Client: The target is a universal stress protein from Dokdonella: MKILLATDGSNQGLKAARFLMKNPGILGSKPDVLVLNVDLPLGRSLTTEVGVEAADRYHAESSEMAMRSTLALFKRAGVPCRAVALTGDPATIIAHVAKSKHRQMIVMGSHGHGTLGRLLLGSVTAKTMSLSEVPVLVVR
The starting minibinder is: MRALELLMELFNDFLSRFKGDIKEIAEEEEEEEDEDEEEVAEAAENLYNNFKEKVNIFLELLQYLIQHSSISSSSSSA

Structure prediction before any mutation:
């Protein structure tokens, strides 16, 4: 199955990856997993002040951090995947990549970083469900 | 300086999210049975390592801002 696994490096994002490893039937006989992190942009003013080179390094390091544990999990399990890091609005980019890369399903956590004591969907997850043209598997 | 204000806002937002992440993991430790203990421990270790690394990334950006300010002073003395 062609899966887009969206992660922001939070515990909830890692739980989504663990769920796929615990339920290999979802992956099917030919796993095709694209791991995606979308980093929030620094903004034009700050990018201008620190310079494009420093901003690019910031985004590269931030995305590497966000995907590190998930990629390690796939490597330990022997399940092939590809990693993509992009910068922008997370929900819009997740929905766009799922379409442009011909994903059959989006897999993501119920929320991201810092959702204190709430059992509700995070704003990125809710917006992704609204924008997506493919099934979204939300892992709690 | 507007750039410094933006960087501090970005760092404060990170700290707020990090505090929430700590609370979530602490709550899971209290709720988890022993068989899931390894997963919670891994999550806590990852959170700590990510915190340290993110702080370093912010310090690097701060250094770029400070360096650009002091370059003007150096040019004046030449």
Where do they meet?

Consultant: The binder's two helices lie across a mixed surface. The target offers a largely hydrophobic stretch around L42, L46, V50, Y58 and M65, a polar, basic patch around N11, K15, R18 and K22, and a loop at H113. All structures and binding effects here come from computation, not measurement.

Client: What does L6E do? Binder L6, in the first helix, rests against target L46.

Consultant: It is predicted to be advantageous, and becomes the current lead. The glutamate lies against target G43, S45 and L46 and hydrogen-bonds to the backbone of the latter two. It probably caps the start of that target helix, which leucine cannot do.

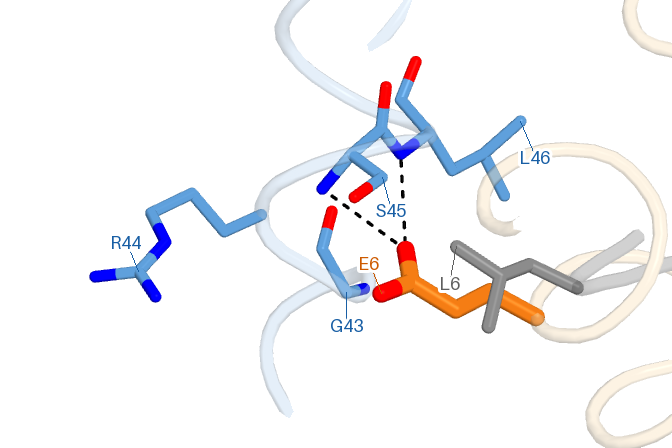
L6E beside target G43, R44, S45 and L46, with the old side chain gray, the new one orange and the target's residues blue. Here and below, any dashes link polar atoms that lie close in one sampled model; the description keeps to bonds found in a majority of the models.

Client: And G20D with E35D? Binder G20 grazes target G114 and T115, while E35, in the loop, has no lasting contact.

Consultant: Predicted binding is unchanged, so neither is kept. D20 meets target H113, while binder D21 leaves H113 and G114 for S10 and N11, apparently an even trade. D35 stays unengaged.

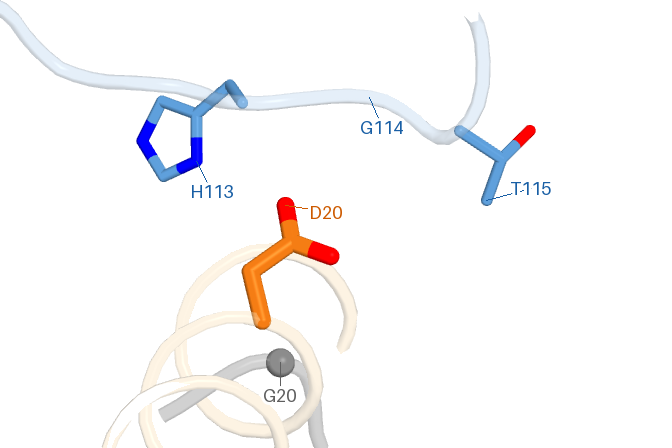
G20D near target H113, G114 and T115.

Client: What about E6D, N50Q and K54A? Binder E6 makes those backbone bonds, N50 and K54 touch target M65, and K54 hydrogen-bonds to Y58 and S62.

Consultant: Predicted affinity is lower, and the lead stands. The binder's placement becomes too uncertain to read contacts. Aspartate may be too short for the cap, and alanine cannot make lysine's bonds, but no substitution can be singled out.

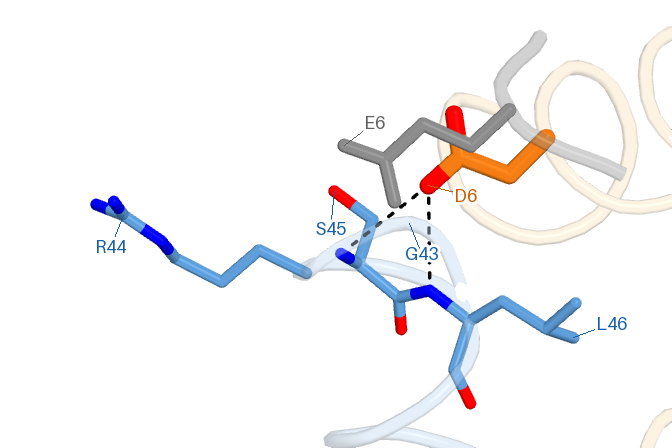
E6D beside target G43, R44, S45 and L46.

Client: Binder S69, late in the second helix, makes no regular contact. How does S69E fare?

Consultant: It is predicted to be tolerated, without being adopted. Glutamate finds no partner either, which likely explains the indifference.

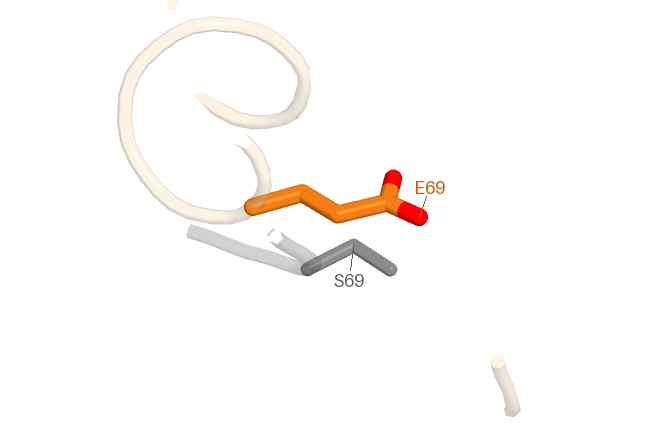
S69E, with no target residue near enough to draw.

Client: How about K54H with I57L? Binder K54 engages target Y58, S62 and M65, and I57 touches Y58 and E61.

Consultant: Predicted binding is stronger, and both join the lead. H54 gives up S62 but keeps the hydrogen bond to Y58 and now lies against both it and M65. L57 also reaches M65. Together they seem to cover these bulky target side chains more snugly.

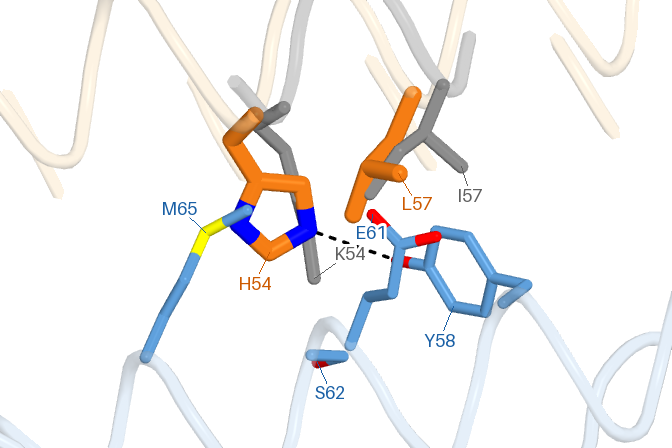
I57L and K54H with target Y58, E61, S62 and M65.

Client: What of L7Q, R17K and E24N? Binder L7 touches target L46, R17 touches H113, and E24 hydrogen-bonds to Q12 and H111.

Consultant: The set is predicted to be severely damaging and is discarded. Q7 and K17 keep their neighbors, but N24 only brushes target H111, G112 and G114. Losing glutamate's reach and charge is a plausible cause, though placing polar glutamine against L46 may also cost something.

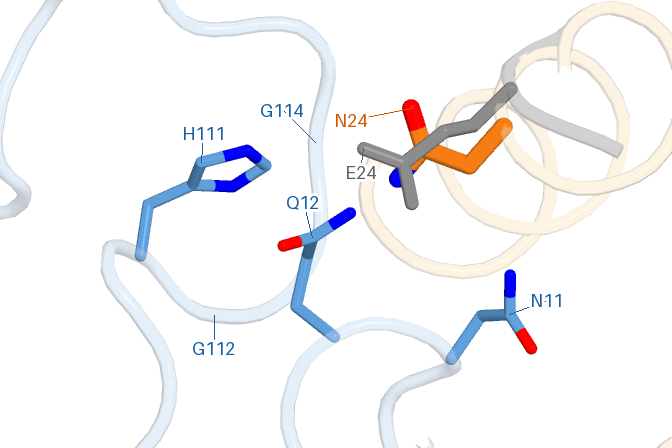
E24N among target N11, Q12, H111, G112 and G114.

Client: Suppose E24N comes with L57Y and Y64W? Binder E24 has those same bonds, L57 contacts target Y58, E61 and M65, and Y64 touches V50 and A54 and bonds to R57.

Consultant: Predicted affinity is far lower, so the lead stays. No reliable arrangement emerges. E24N is again a suspect, although the larger rings could also crowd the target helix.

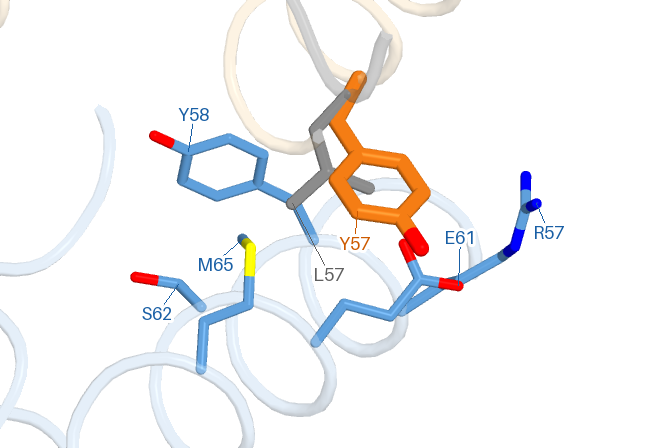
L57Y beside target R57, Y58, E61, S62 and M65.

Client: And E42Y with L65I? Binder E42 forms a salt bridge with target R76, and L65 meets L46, E49 and V50.

Consultant: Predicted binding is about level, and neither is retained. Y42 only skims R76, and I65 loses V50, suggesting that both contacts are dispensable.

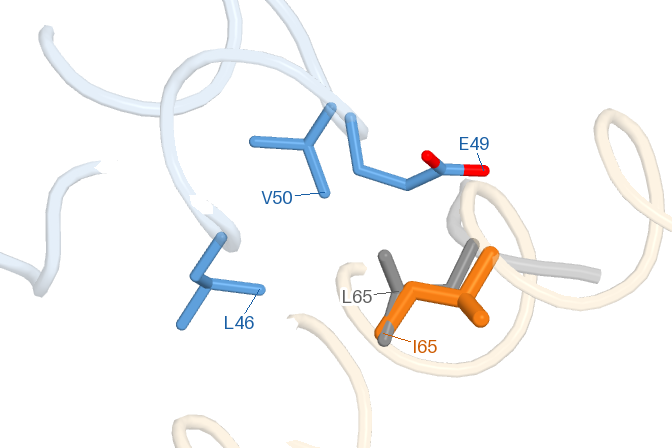
L65I with target L46, E49 and V50.

Client: What happens with Y48R and Y64L? Binder Y48 has no stable contact, while Y64 lies against target V50 and A54 and bonds to R57.

Consultant: The pair is predicted to be advantageous and is carried forward. R48 stays off the target, and L64 keeps only V50, so the contacts don't explain the gain. Leucine may fit more easily, or arginine may suit an exposed position.

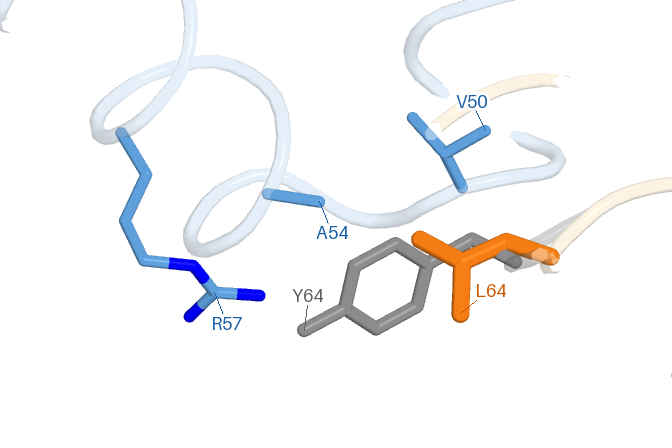
Y64L near target V50, A54 and R57.

Client: Take M1S, G20D and A43I. Binder M1 is free of the target, G20 grazes G114, and A43 just reaches N11 and R18.

Consultant: Predicted affinity is higher, and all three enter the lead. I43 settles against target L14 and R18, while S1 and D20 make no persistent contact. Binder E28 gains a salt bridge to R18, and D21 shifts from the H113 loop toward N11. Isoleucine filling space that alanine leaves empty is the likeliest reason, though it is not tested alone.

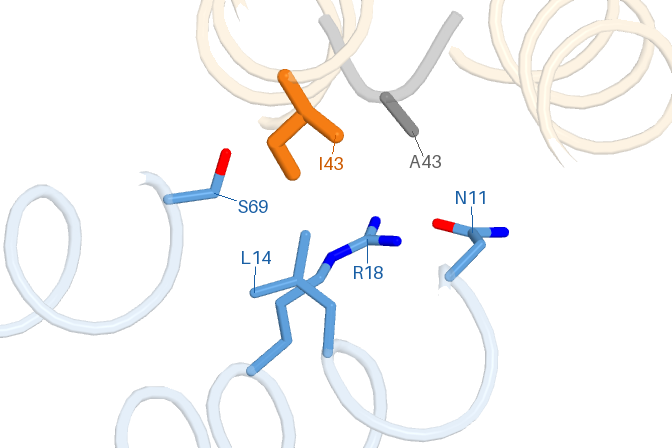
A43I with target N11, L14, R18 and S69.

Client: What about R2F, E6R and L64M? Binder R2 touches target S45, E6 bonds to the S45 and L46 backbone, and L64 touches V50.

Consultant: These are predicted to be tolerated, leaving the lead as it is. R6 bonds instead to the backbone of target P41 and L42, M64 adds A54, and F2 hardly reaches S45. The new contacts may offset the lost cap.

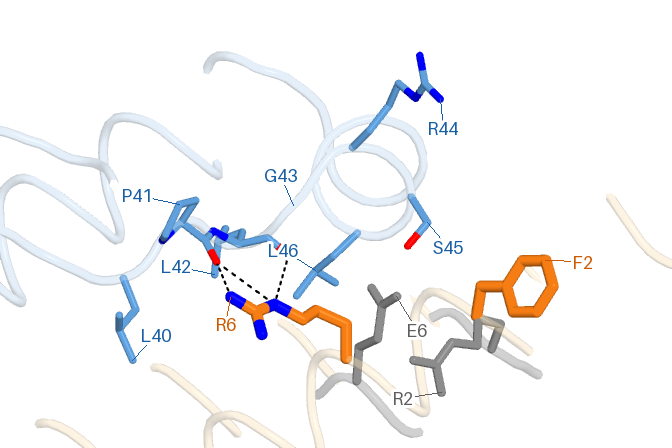
E6R and R2F along target residues L40 through L46.

Client: And H68Y? Binder H68 touches target E49 and hydrogen-bonds to its backbone.

Consultant: Predicted affinity holds steady, and histidine stays. Tyrosine keeps the contact without the bond, so that bond probably contributes little.

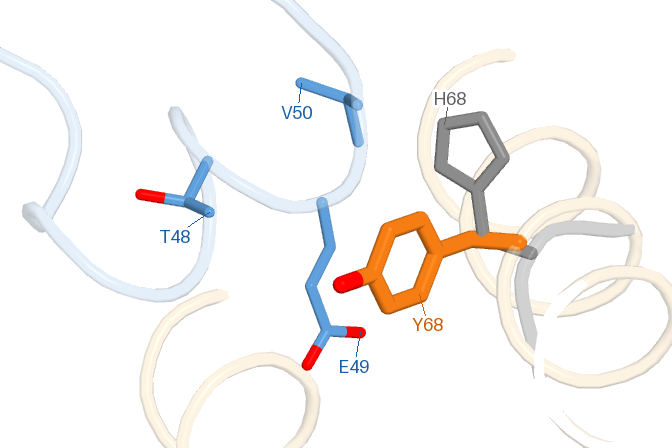
H68Y beside target T48, E49 and V50.

Client: How do A3M, E28R and L65I fare? Binder A3 touches target S45 and E49, E28 bonds to N11 and pairs with K15 and R18, and L65 meets L46, E49 and V50.

Consultant: There is no real change in predicted binding, and none is kept. M3 has alanine's neighbors, I65 again loses V50, and R28 lies against target R18 despite their like charges. The salt bridges at binder position 28 appear expendable.

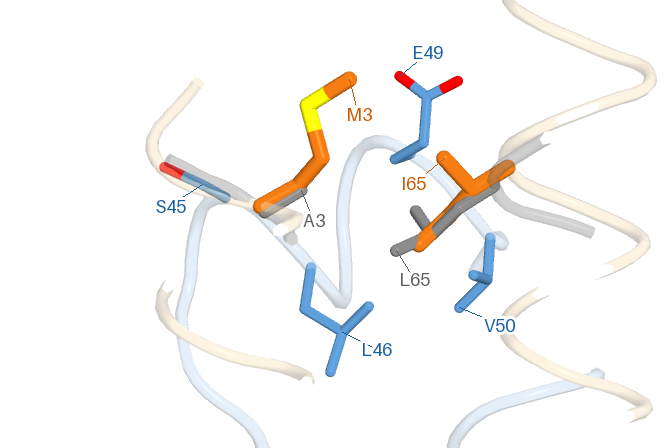
L65I and A3M with target S45, L46, E49 and V50.

Client: What of I25M, E28K and L61F? Binder I25 brushes target N11, E28 engages N11, K15 and R18, and L61 touches V50 and Y58.

Consultant: The combination is predicted to be tolerated but does not replace the lead. F61 additionally reaches target L42, L46 and A54, K28 sits near the like-charged R18, and M25 still only brushes N11. Broader hydrophobic contact may balance the lost polar bonds.

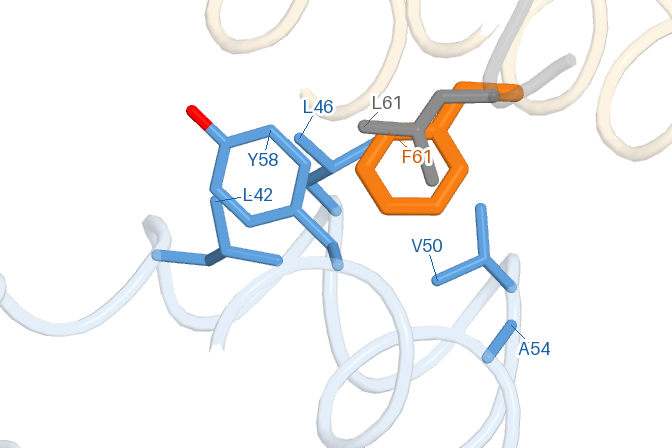
L61F among target L42, L46, V50, A54 and Y58.

Client: And D21P, E28V and L61M? Binder D21 touches target S10 and bonds to the N11 backbone, while E28 and L61 have the partners just named.

Consultant: Predicted binding is much weaker, and the design is dropped. P21 leaves the target, V28 merely touches N11, and M61 trades Y58 for L46. Binder E24 also loses its bonds to N11 and Q12. Since positions 28 and 61 accept other changes, proline distorting the first helix is the main suspect.

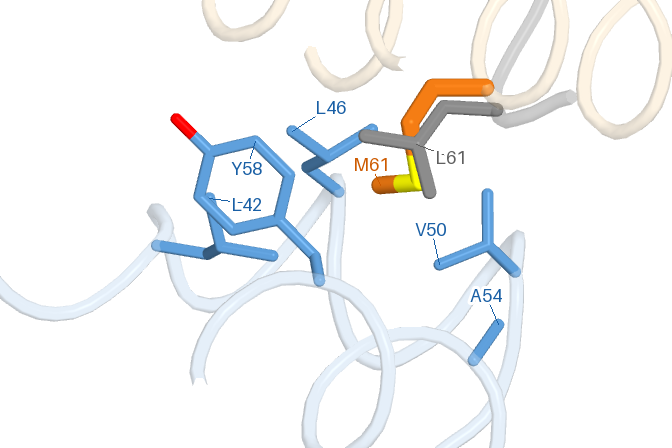
L61M among target L42, L46, V50, A54 and Y58.

Client: What about E6S, E24V and E60P? Binder E6 caps the target helix, E24 bonds to N11 and Q12 and pairs with K15, and E60 pairs with R57.

Consultant: They are predicted to be highly damaging, so none is kept. S6 bonds to target S45, V24 touches L116 instead of the polar patch, and P60 loses contact. Those lost bonds and a proline within the second helix could each contribute.

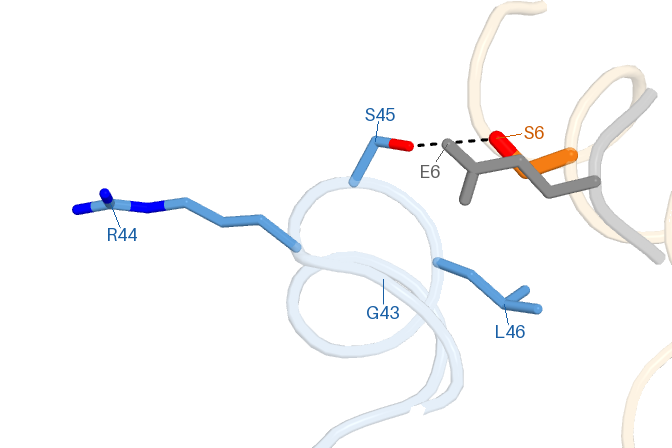
E6S beside target G43, R44, S45 and L46.

Client: And E6V, L7Y and N46S? Binder E6 provides the cap, L7 touches target L46, and N46 hydrogen-bonds to target S69.

Consultant: Predicted affinity is much the same, and the lead is unchanged. V6 and Y7 both lie against L46, and S46 keeps the bond to S69. The cap is apparently not essential here, perhaps because tyrosine compensates.

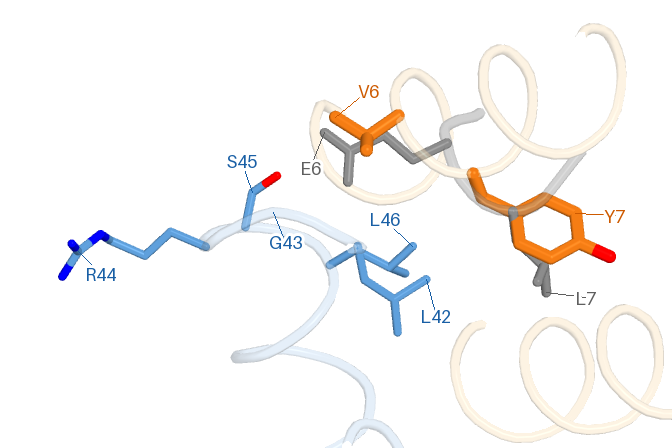
E6V and L7Y along target L42, G43, R44, S45 and L46.

Client: Which design is best overall?

Consultant: The one combining M1S, L6E, G20D, A43I, Y48R, K54H, I57L and Y64L. Its predicted binding is far stronger than the starting design's, and its interface is modelled with confidence. Its sequence is: SRALEELMELFNDFLSRFKDDIKEIAEEEEEEEDEDEEEVAEIAENLRNNFKEHVNLFLELLQLLIQHSSISSSSSSA

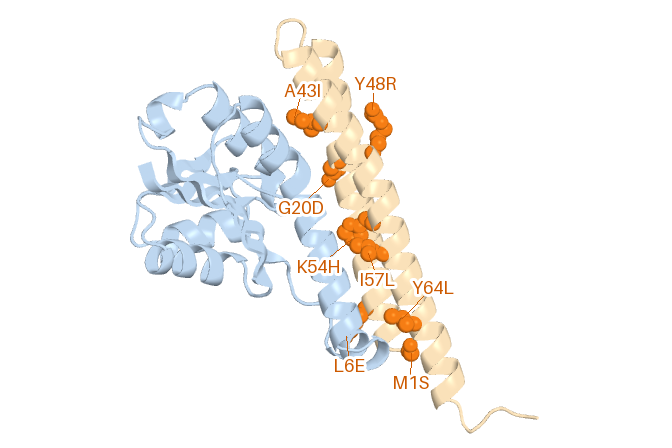
The whole final complex, with the target pale blue, the binder pale orange and side chains that differ from the start as orange spheres.

Client: So what does this target want from a binder?

Consultant: The predictions favor hydrophobic cover with well-placed polar anchors. On the binder's second helix, that means histidine at 54 and leucine at 57 against target Y58 and M65, leucine-like side chains at 61, 64 and 65 around V50, and isoleucine at 43 against L14 and R18.

On the first helix, they favor L7 against target L46, and glutamate at 6 for the S45 and L46 backbone. That glutamate is the only gain traced to a single substitution, though arginine and valine pass in combination. They also favor D21 and E24 facing the target's N11 patch. Every design replacing E24 is predicted to bind far more weakly, always with other changes present.

The binder's salt bridges at 28 and 42 and its residues at 68 and 69 look negotiable. The predictions argue against prolines within the helices and against shortening E24, and, more tentatively, against aspartate or serine at 6, alanine at 54 and large aromatic rings at 57 and 64.